# Single and paired edits in a nanobody against a Flavobacteriaceae glyoxalase

The starting design was a 115-residue nanobody (VHH) modelled against a glyoxalase from Flavobacteriaceae, where it lay across a helix, the following loop and the C-terminus. No binder described here was made or assayed, and all structures and binding effects are predictions.

Target sequence: MIENKISIRPNINNIGSLENKKPEEKFQNQTLRPIIKLQHDLLVAHFDYYLAKKKIPFLEFNDSKKNDTITNILKNDILFKTESRSFIIGHFTVDEYQIYLPMYNNINKRIMSMIKEKFLTVKRI

Starting nanobody: QVQLVESGGALVQPGGSLRLSCAASGFTVSSYIMRWYRQAPGKEREWVAGMLALSGQTSYEDSVKGRFTISRDDARNTVYLQMNSLKPEDTAVYYCNVYKSDDYWGQGTQVTVSS

The two are predicted to dock like this:
Amino acid sequence: MIENKISIRPNINNIGSLENKKPEEKFQNQTLRPIIKLQHDLLVAHFDYYLAKKKIPFLEFNDSKKNDTITNILKNDILFKTESRSFIIGHFTVDEYQIYLPMYNNINKRIMSMIKEKFLTVKRI
Amino acid sequence: QVQLVESGGALVQPGGSLRLSCAASGFTVSSYIMRWYRQAPGKEREWVAGMLALSGQTSYEDSVKGRFTISRDDARNTVYLQMNSLKPEDTAVYYCNVYKSDDYWGQGTQVTVSS
């Protein structure tokens, strides 16, 4: 039953060797990348809803302003940031959560960076 | 099962207009980003227009801005591309697209702009 959470995750192409990688890098490649890909549709819908709610004309912005807008939202809107991060963390198994906790600050930074990159795909989509 | 069916392609004179339709089934168009692409003979498929699901914001490839309009009818689960001031270089097969865990495409509809 626990392994069903992992079995729904997509394969990630071109993951390099994990030999001699820091634990955070290993966790990013083995756990975060598959979950981020799995949650692509929901993350995009979440950002789109935010744009609608806040009446932000995001697609009218140039690329620099689009990037700054996402950065400022994730910096300043703690509720949205926490919700977005929870879409990823909620897919951890209990064992993965135990691995994550000692690396909490570093992994959270990686999660938010990957989420920001996902939101940037909206700019021409 | 996701399906997209394009229609409305025709032969039209330069300066004319067409409206393309994309009837969707297996998902709700208002919940996903919907896009139009086109492919001219011997060319790669290129993005034309897109529409965000919830905010309804639209974006267009530069050569079609001001001439093409993407819209949708949520009650009919259908996406449209209104094409005005058509030029010979708009001649292509037009495809509807949605990304829902993977990309889905329709079979396309032929638009030909010619005297």

Numbering runs sequentially along each chain and follows no antibody scheme. In the binder's CDR2, the backbones of A53, L54 and S55 and the S55 side chain hydrogen-bonded to target D48. Binder Q57 bonded to the backbone of target I56, F58 and L59, while binder L52 rested against target L59 and V122. In CDR1, I33 and R35 met the target's last residue, I125, with I33 also touching target V44. In CDR3, Y99 lay against target H40 and D41, and the S101 backbone bonded to that aspartate.

## 1. Y99→S

Predicted affinity was higher with Y99→S in CDR3, and this variant became the incumbent. The tyrosine had packed against target H40 and D41, whereas serine only grazed D41. Binder L52 gained contact with target D48. Removing the bulky ring may have let the nanobody settle better against the helix.

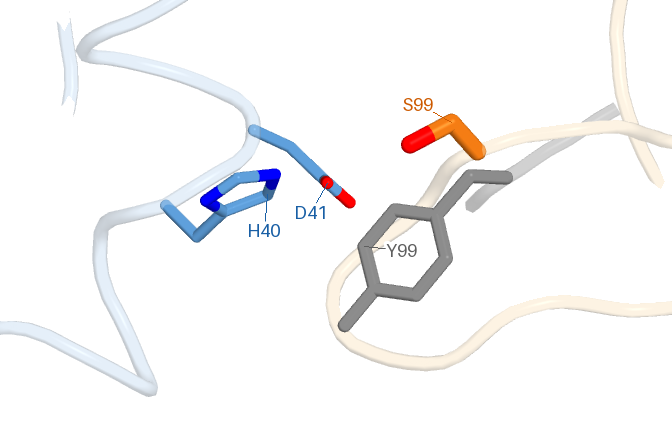
Y99→S near target H40 and D41, with the old side chain in gray, the new one in orange and target residues in blue. Only one of the repeated predictions is pictured each time, with dashes for its possible hydrogen bonds; a bond that most other predictions lack is treated as absent in the text.

## 2. L54→R

The CDR2 edit L54→R ranked lower than the incumbent. Arginine kept leucine's backbone bond to target D48 and its packing against D48 and Y49, so the local contacts did not explain the decline. The cost may have arisen elsewhere, as binder framework residue W47 lost its packing and hydrogen bond with target I125.

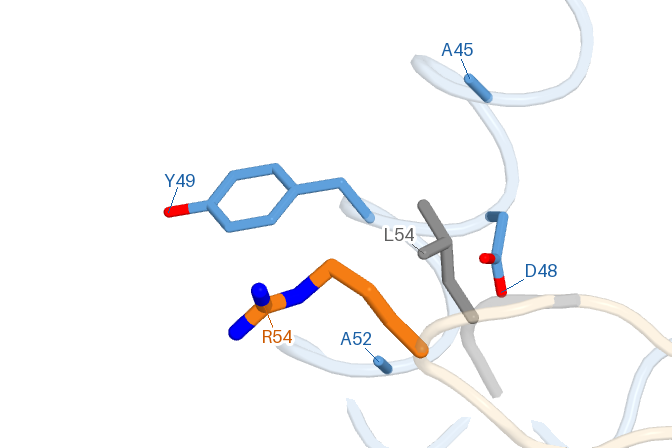
L54→R with target A45, D48, Y49 and A52.

## 3. I33→V

Shortening a CDR1 side chain with I33→V was computed to be unfavorable. Isoleucine had reached both target V44 and I125, but valine reached only I125. It probably gave up some hydrophobic contact and offered nothing in exchange.

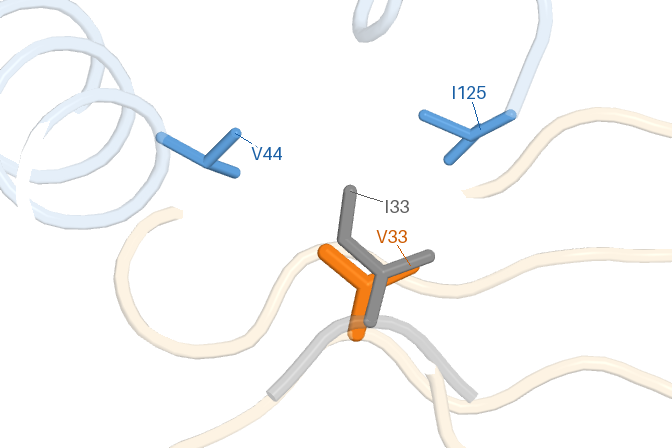
I33→V beside target V44 and I125.

## 4. K100→I

With K100→I in CDR3, predicted affinity was lower. Lysine had only brushed target H40 and D41, and isoleucine made no lasting contact at all. Even a loosely placed positive charge may have been useful near the target's aspartate.

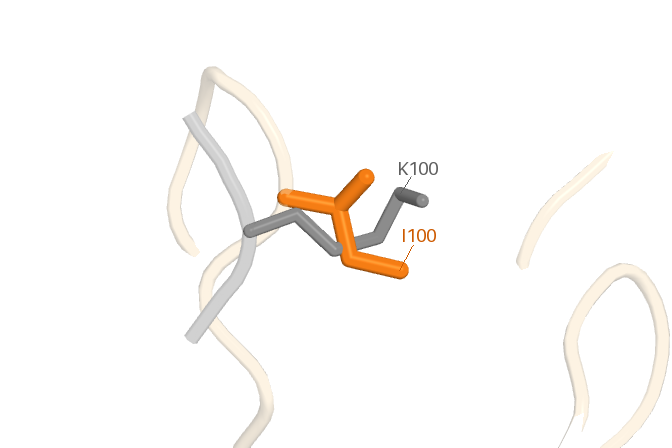
K100→I, with the old binder overlaid on the new pose and no target residue near enough to draw.

## 5. I33→P

The I33→P variant ranked higher and replaced the incumbent. Like valine, proline kept contact with target I125 and lost V44, and binder R35 also lost a hydrogen bond to the I125 backbone. Contacts therefore did not account for the gain. Proline's restricted backbone may have held CDR1 in a suitable shape, which valine could not do.

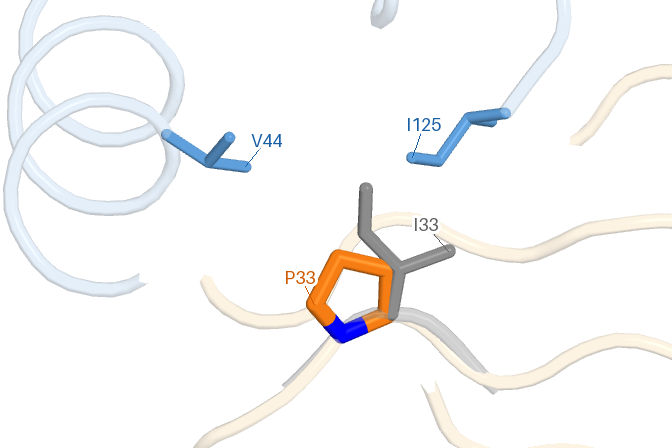
I33→P beside target V44 and I125.

## 6. S101→A

Predicted affinity was essentially unchanged by S101→A, and the incumbent stayed. The bond from this CDR3 position to target D41 survived because it came from the backbone. Alanine also touched target K37, and salt bridges formed from binder K100 to target D41 and from binder D102 to target K37. Such bridges often yield little net benefit when exposed to water, which may have applied here.

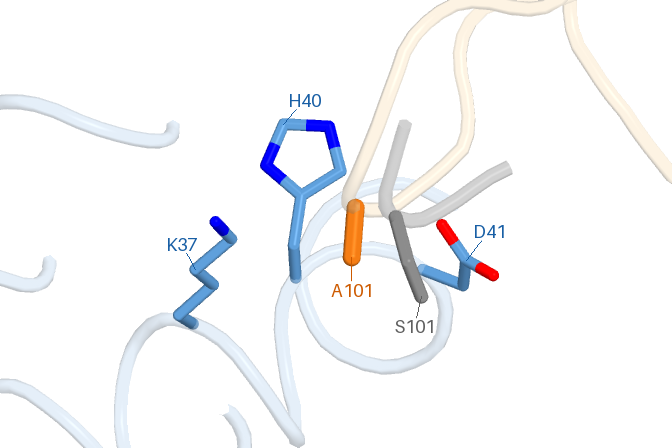
S101→A with target K37, H40 and D41.

## 7. R35→I/S101→A

The pair R35→I/S101→A was computed to be favorable, and both edits were carried forward. In CDR1, isoleucine packed against target I125 as arginine had. Alanine retained the backbone bond to target D41 and touched target H40. Binder P33 now reached target V44, and binder K100 gained packing and a salt bridge with D41, although binder W47 lost its hydrogen bond to I125.

Since S101→A alone had been neutral, the gain probably came from R35→I, by itself or together with the alanine. A compact hydrophobic side chain is a plausible partner for the target's terminal isoleucine.

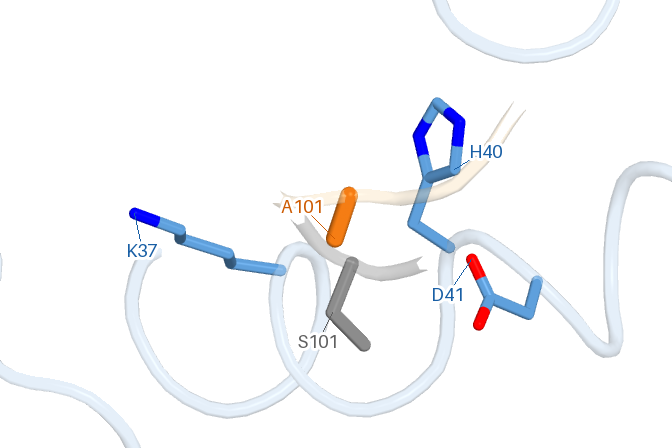
The S101→A edit of the pair, with target K37, H40 and D41.

## 8. Q57→Y

Predicted affinity was far lower after Q57→Y in CDR2. Glutamine had hydrogen-bonded to the backbone of target I56, F58 and L59 and packed against P57 and L59. The tyrosine variant could not be placed reliably, leaving its contacts unknown. A large ring seems a poor substitute for a slender amide that both donates and accepts hydrogen bonds.

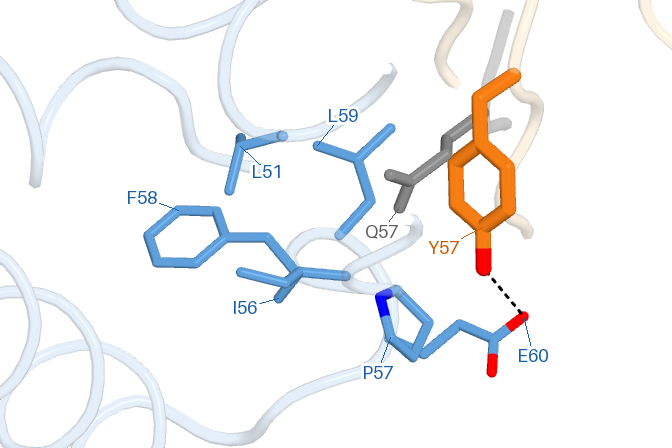
Q57→Y with target L51, I56, P57, F58, L59 and E60.

## 9. L52→F

Enlarging a CDR2 side chain with L52→F gave a variant that ranked lower. Phenylalanine kept leucine's contacts with target D48, L59, V122 and I125 and added target L51. Binder W47 gained contact with target R124, but binder I35 came away from I125. The ring may have shifted the neighboring packing at a cost greater than the added contacts repaid.

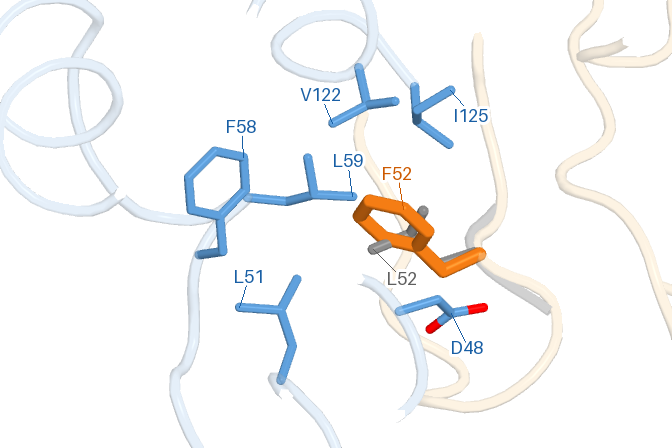
L52→F among target D48, L51, F58, L59, V122 and I125.

## 10. T58→N

The T58→N variant ranked about level with the incumbent and was not retained. Both side chains merely skimmed target L59, and a new contact between binder S55 and target L51 brought no evident benefit. This CDR2 position appeared peripheral enough to accept either small polar residue.

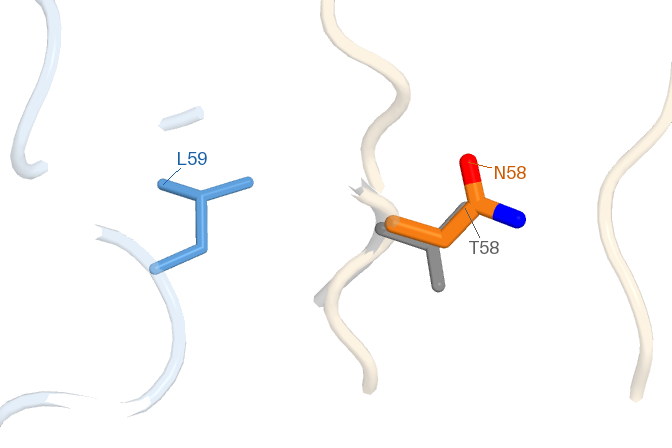
T58→N next to target L59.

## 11. L52→H

L52→H was computed to be strongly unfavorable. Leucine had sat among target D48, L59, V122 and I125, whereas the histidine variant had no dependable binding geometry. A polar ring was probably ill suited to these mostly hydrophobic surroundings.

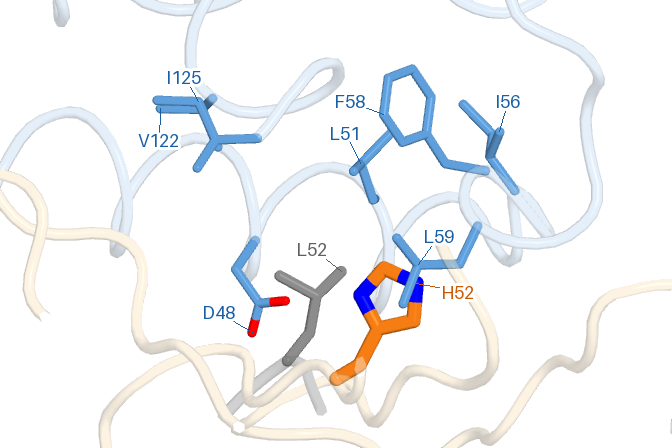
L52→H with target D48, L51, I56, F58, L59, V122 and I125.

## 12. L52→A

The L52→A variant also ranked far lower. Its placement on the target was too uncertain to assign contacts. Alanine is nonpolar, but its methyl group was presumably too small to fill the space leucine had occupied between target L59, V122 and I125.

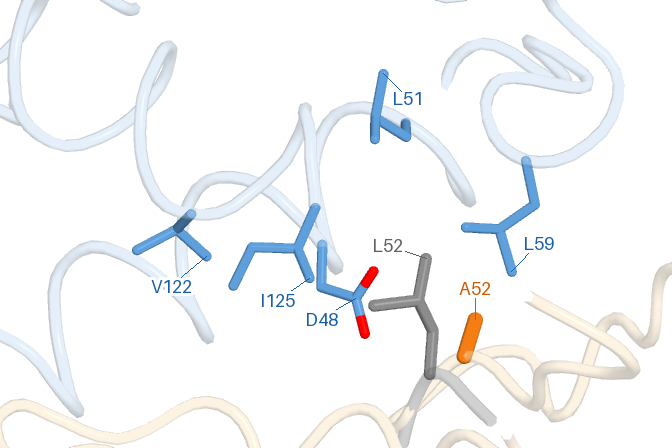
L52→A with target D48, L51, L59, V122 and I125.

## 13. G50→S

Adding a side chain in CDR2 with G50→S lowered predicted affinity. Glycine had made only faint contact with target I125, while serine bonded to the backbone of target R124. Binder Y37 and S99 gained hydrogen bonds to target I125 and H40, respectively. However, I125 lost its packing with binder W47 and its backbone bond to binder S59. The new bonds apparently did not offset this rearrangement around the target's C-terminus.

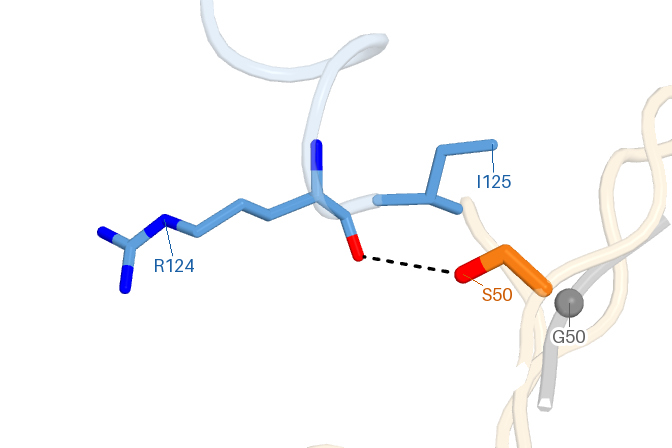
G50→S near target R124 and I125.

## 14. S99→D

A further edit at binder position 99, S99→D, ranked higher and gave the new incumbent. Serine had lightly touched target H40, D41 and I125. Aspartate hydrogen-bonded to H40 and packed against I125. Its carboxylate likely gave the histidine a good polar partner without the bulk of the original tyrosine.

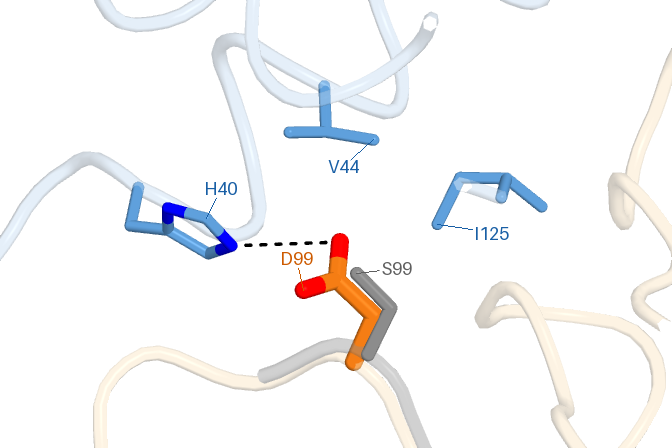
S99→D with target H40, V44 and I125.

## 15. S55→G

Predicted affinity was much lower with S55→G in CDR2. Serine had bonded to target D48 through both backbone and hydroxyl and packed against target A52. Glycine retained only a slight contact with A52. Binder L52 also lost target V122, and binder D99 lost target I125. The missing hydroxyl and added flexibility may have loosened the turn around D48, with effects across the interface.

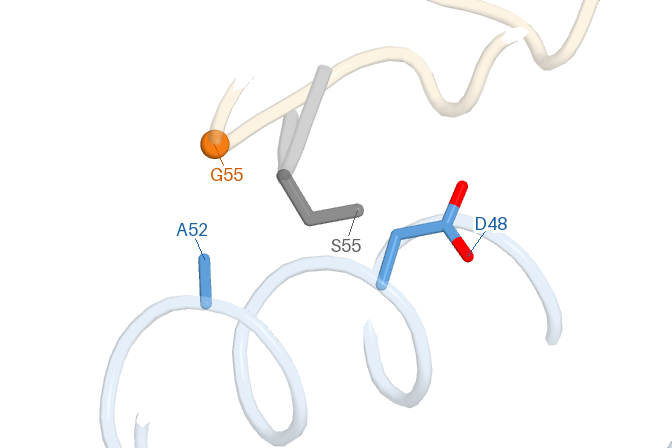
S55→G beside target D48 and A52.

## 16. L52→I

The L52→I variant ranked far lower than the incumbent. Isoleucine kept the contacts with target D48, L59 and I125 but no longer reached V122. The two side chains match in size and differ in where they branch, suggesting that this site depended on shape as well as hydrophobicity.

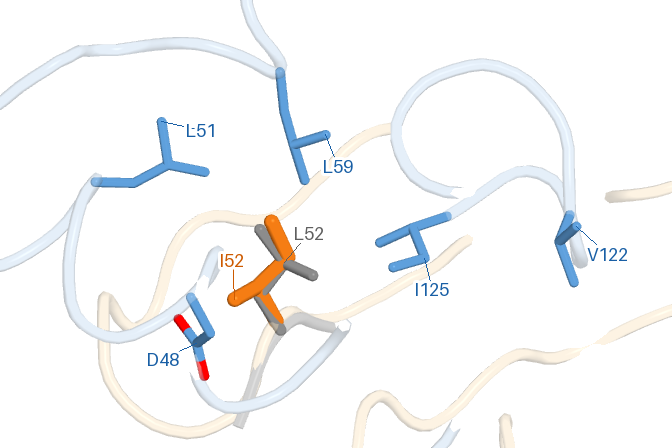
L52→I among target D48, L51, L59, V122 and I125.

## The final design and what the predictions favor

The best design was variant 14, which carried I33→P/R35→I/Y99→D/S101→A relative to the start. Its predicted affinity was far higher than that of the starting nanobody, and its interface was modelled with confidence.

Final nanobody: QVQLVESGGALVQPGGSLRLSCAASGFTVSSYPMIWYRQAPGKEREWVAGMLALSGQTSYEDSVKGRFTISRDDARNTVYLQMNSLKPEDTAVYYCNVDKADDYWGQGTQVTVSS

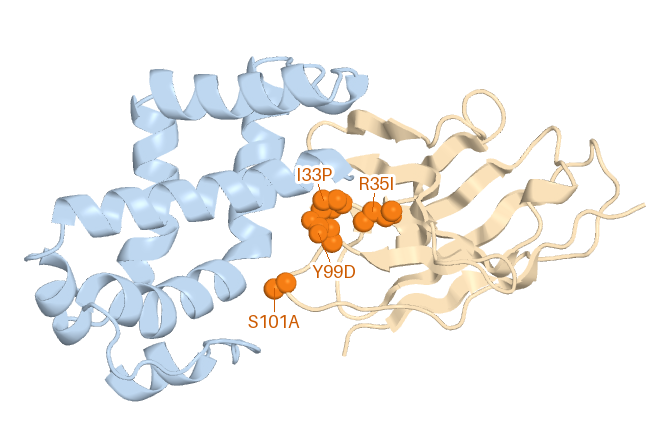
The whole final complex, with the target in pale blue, the binder in pale orange and side chains that differ from the start as orange spheres.

The predictions favor a binder anchored by CDR2. That means leucine at position 52 against target L59, V122 and I125, the backbone of residues 53–55 and the S55 hydroxyl around target D48, and glutamine at 57 bonding to the backbone of target I56, F58 and L59. In CDR1, they favor proline at 33 and isoleucine at 35 against target I125, the latter tried only alongside alanine at 101. In CDR3, they favor aspartate at 99 facing target H40 and lysine at 100 near target D41.

The predictions argue most strongly against a polar, small or β-branched residue at binder position 52, glycine at 55 and tyrosine at 57. They also disfavor phenylalanine at 52, valine at 33, serine at 50, arginine at 54 and isoleucine at 100. Overall, they favor preserving the fit around target D48 and I125 over adding contacts that disturb it.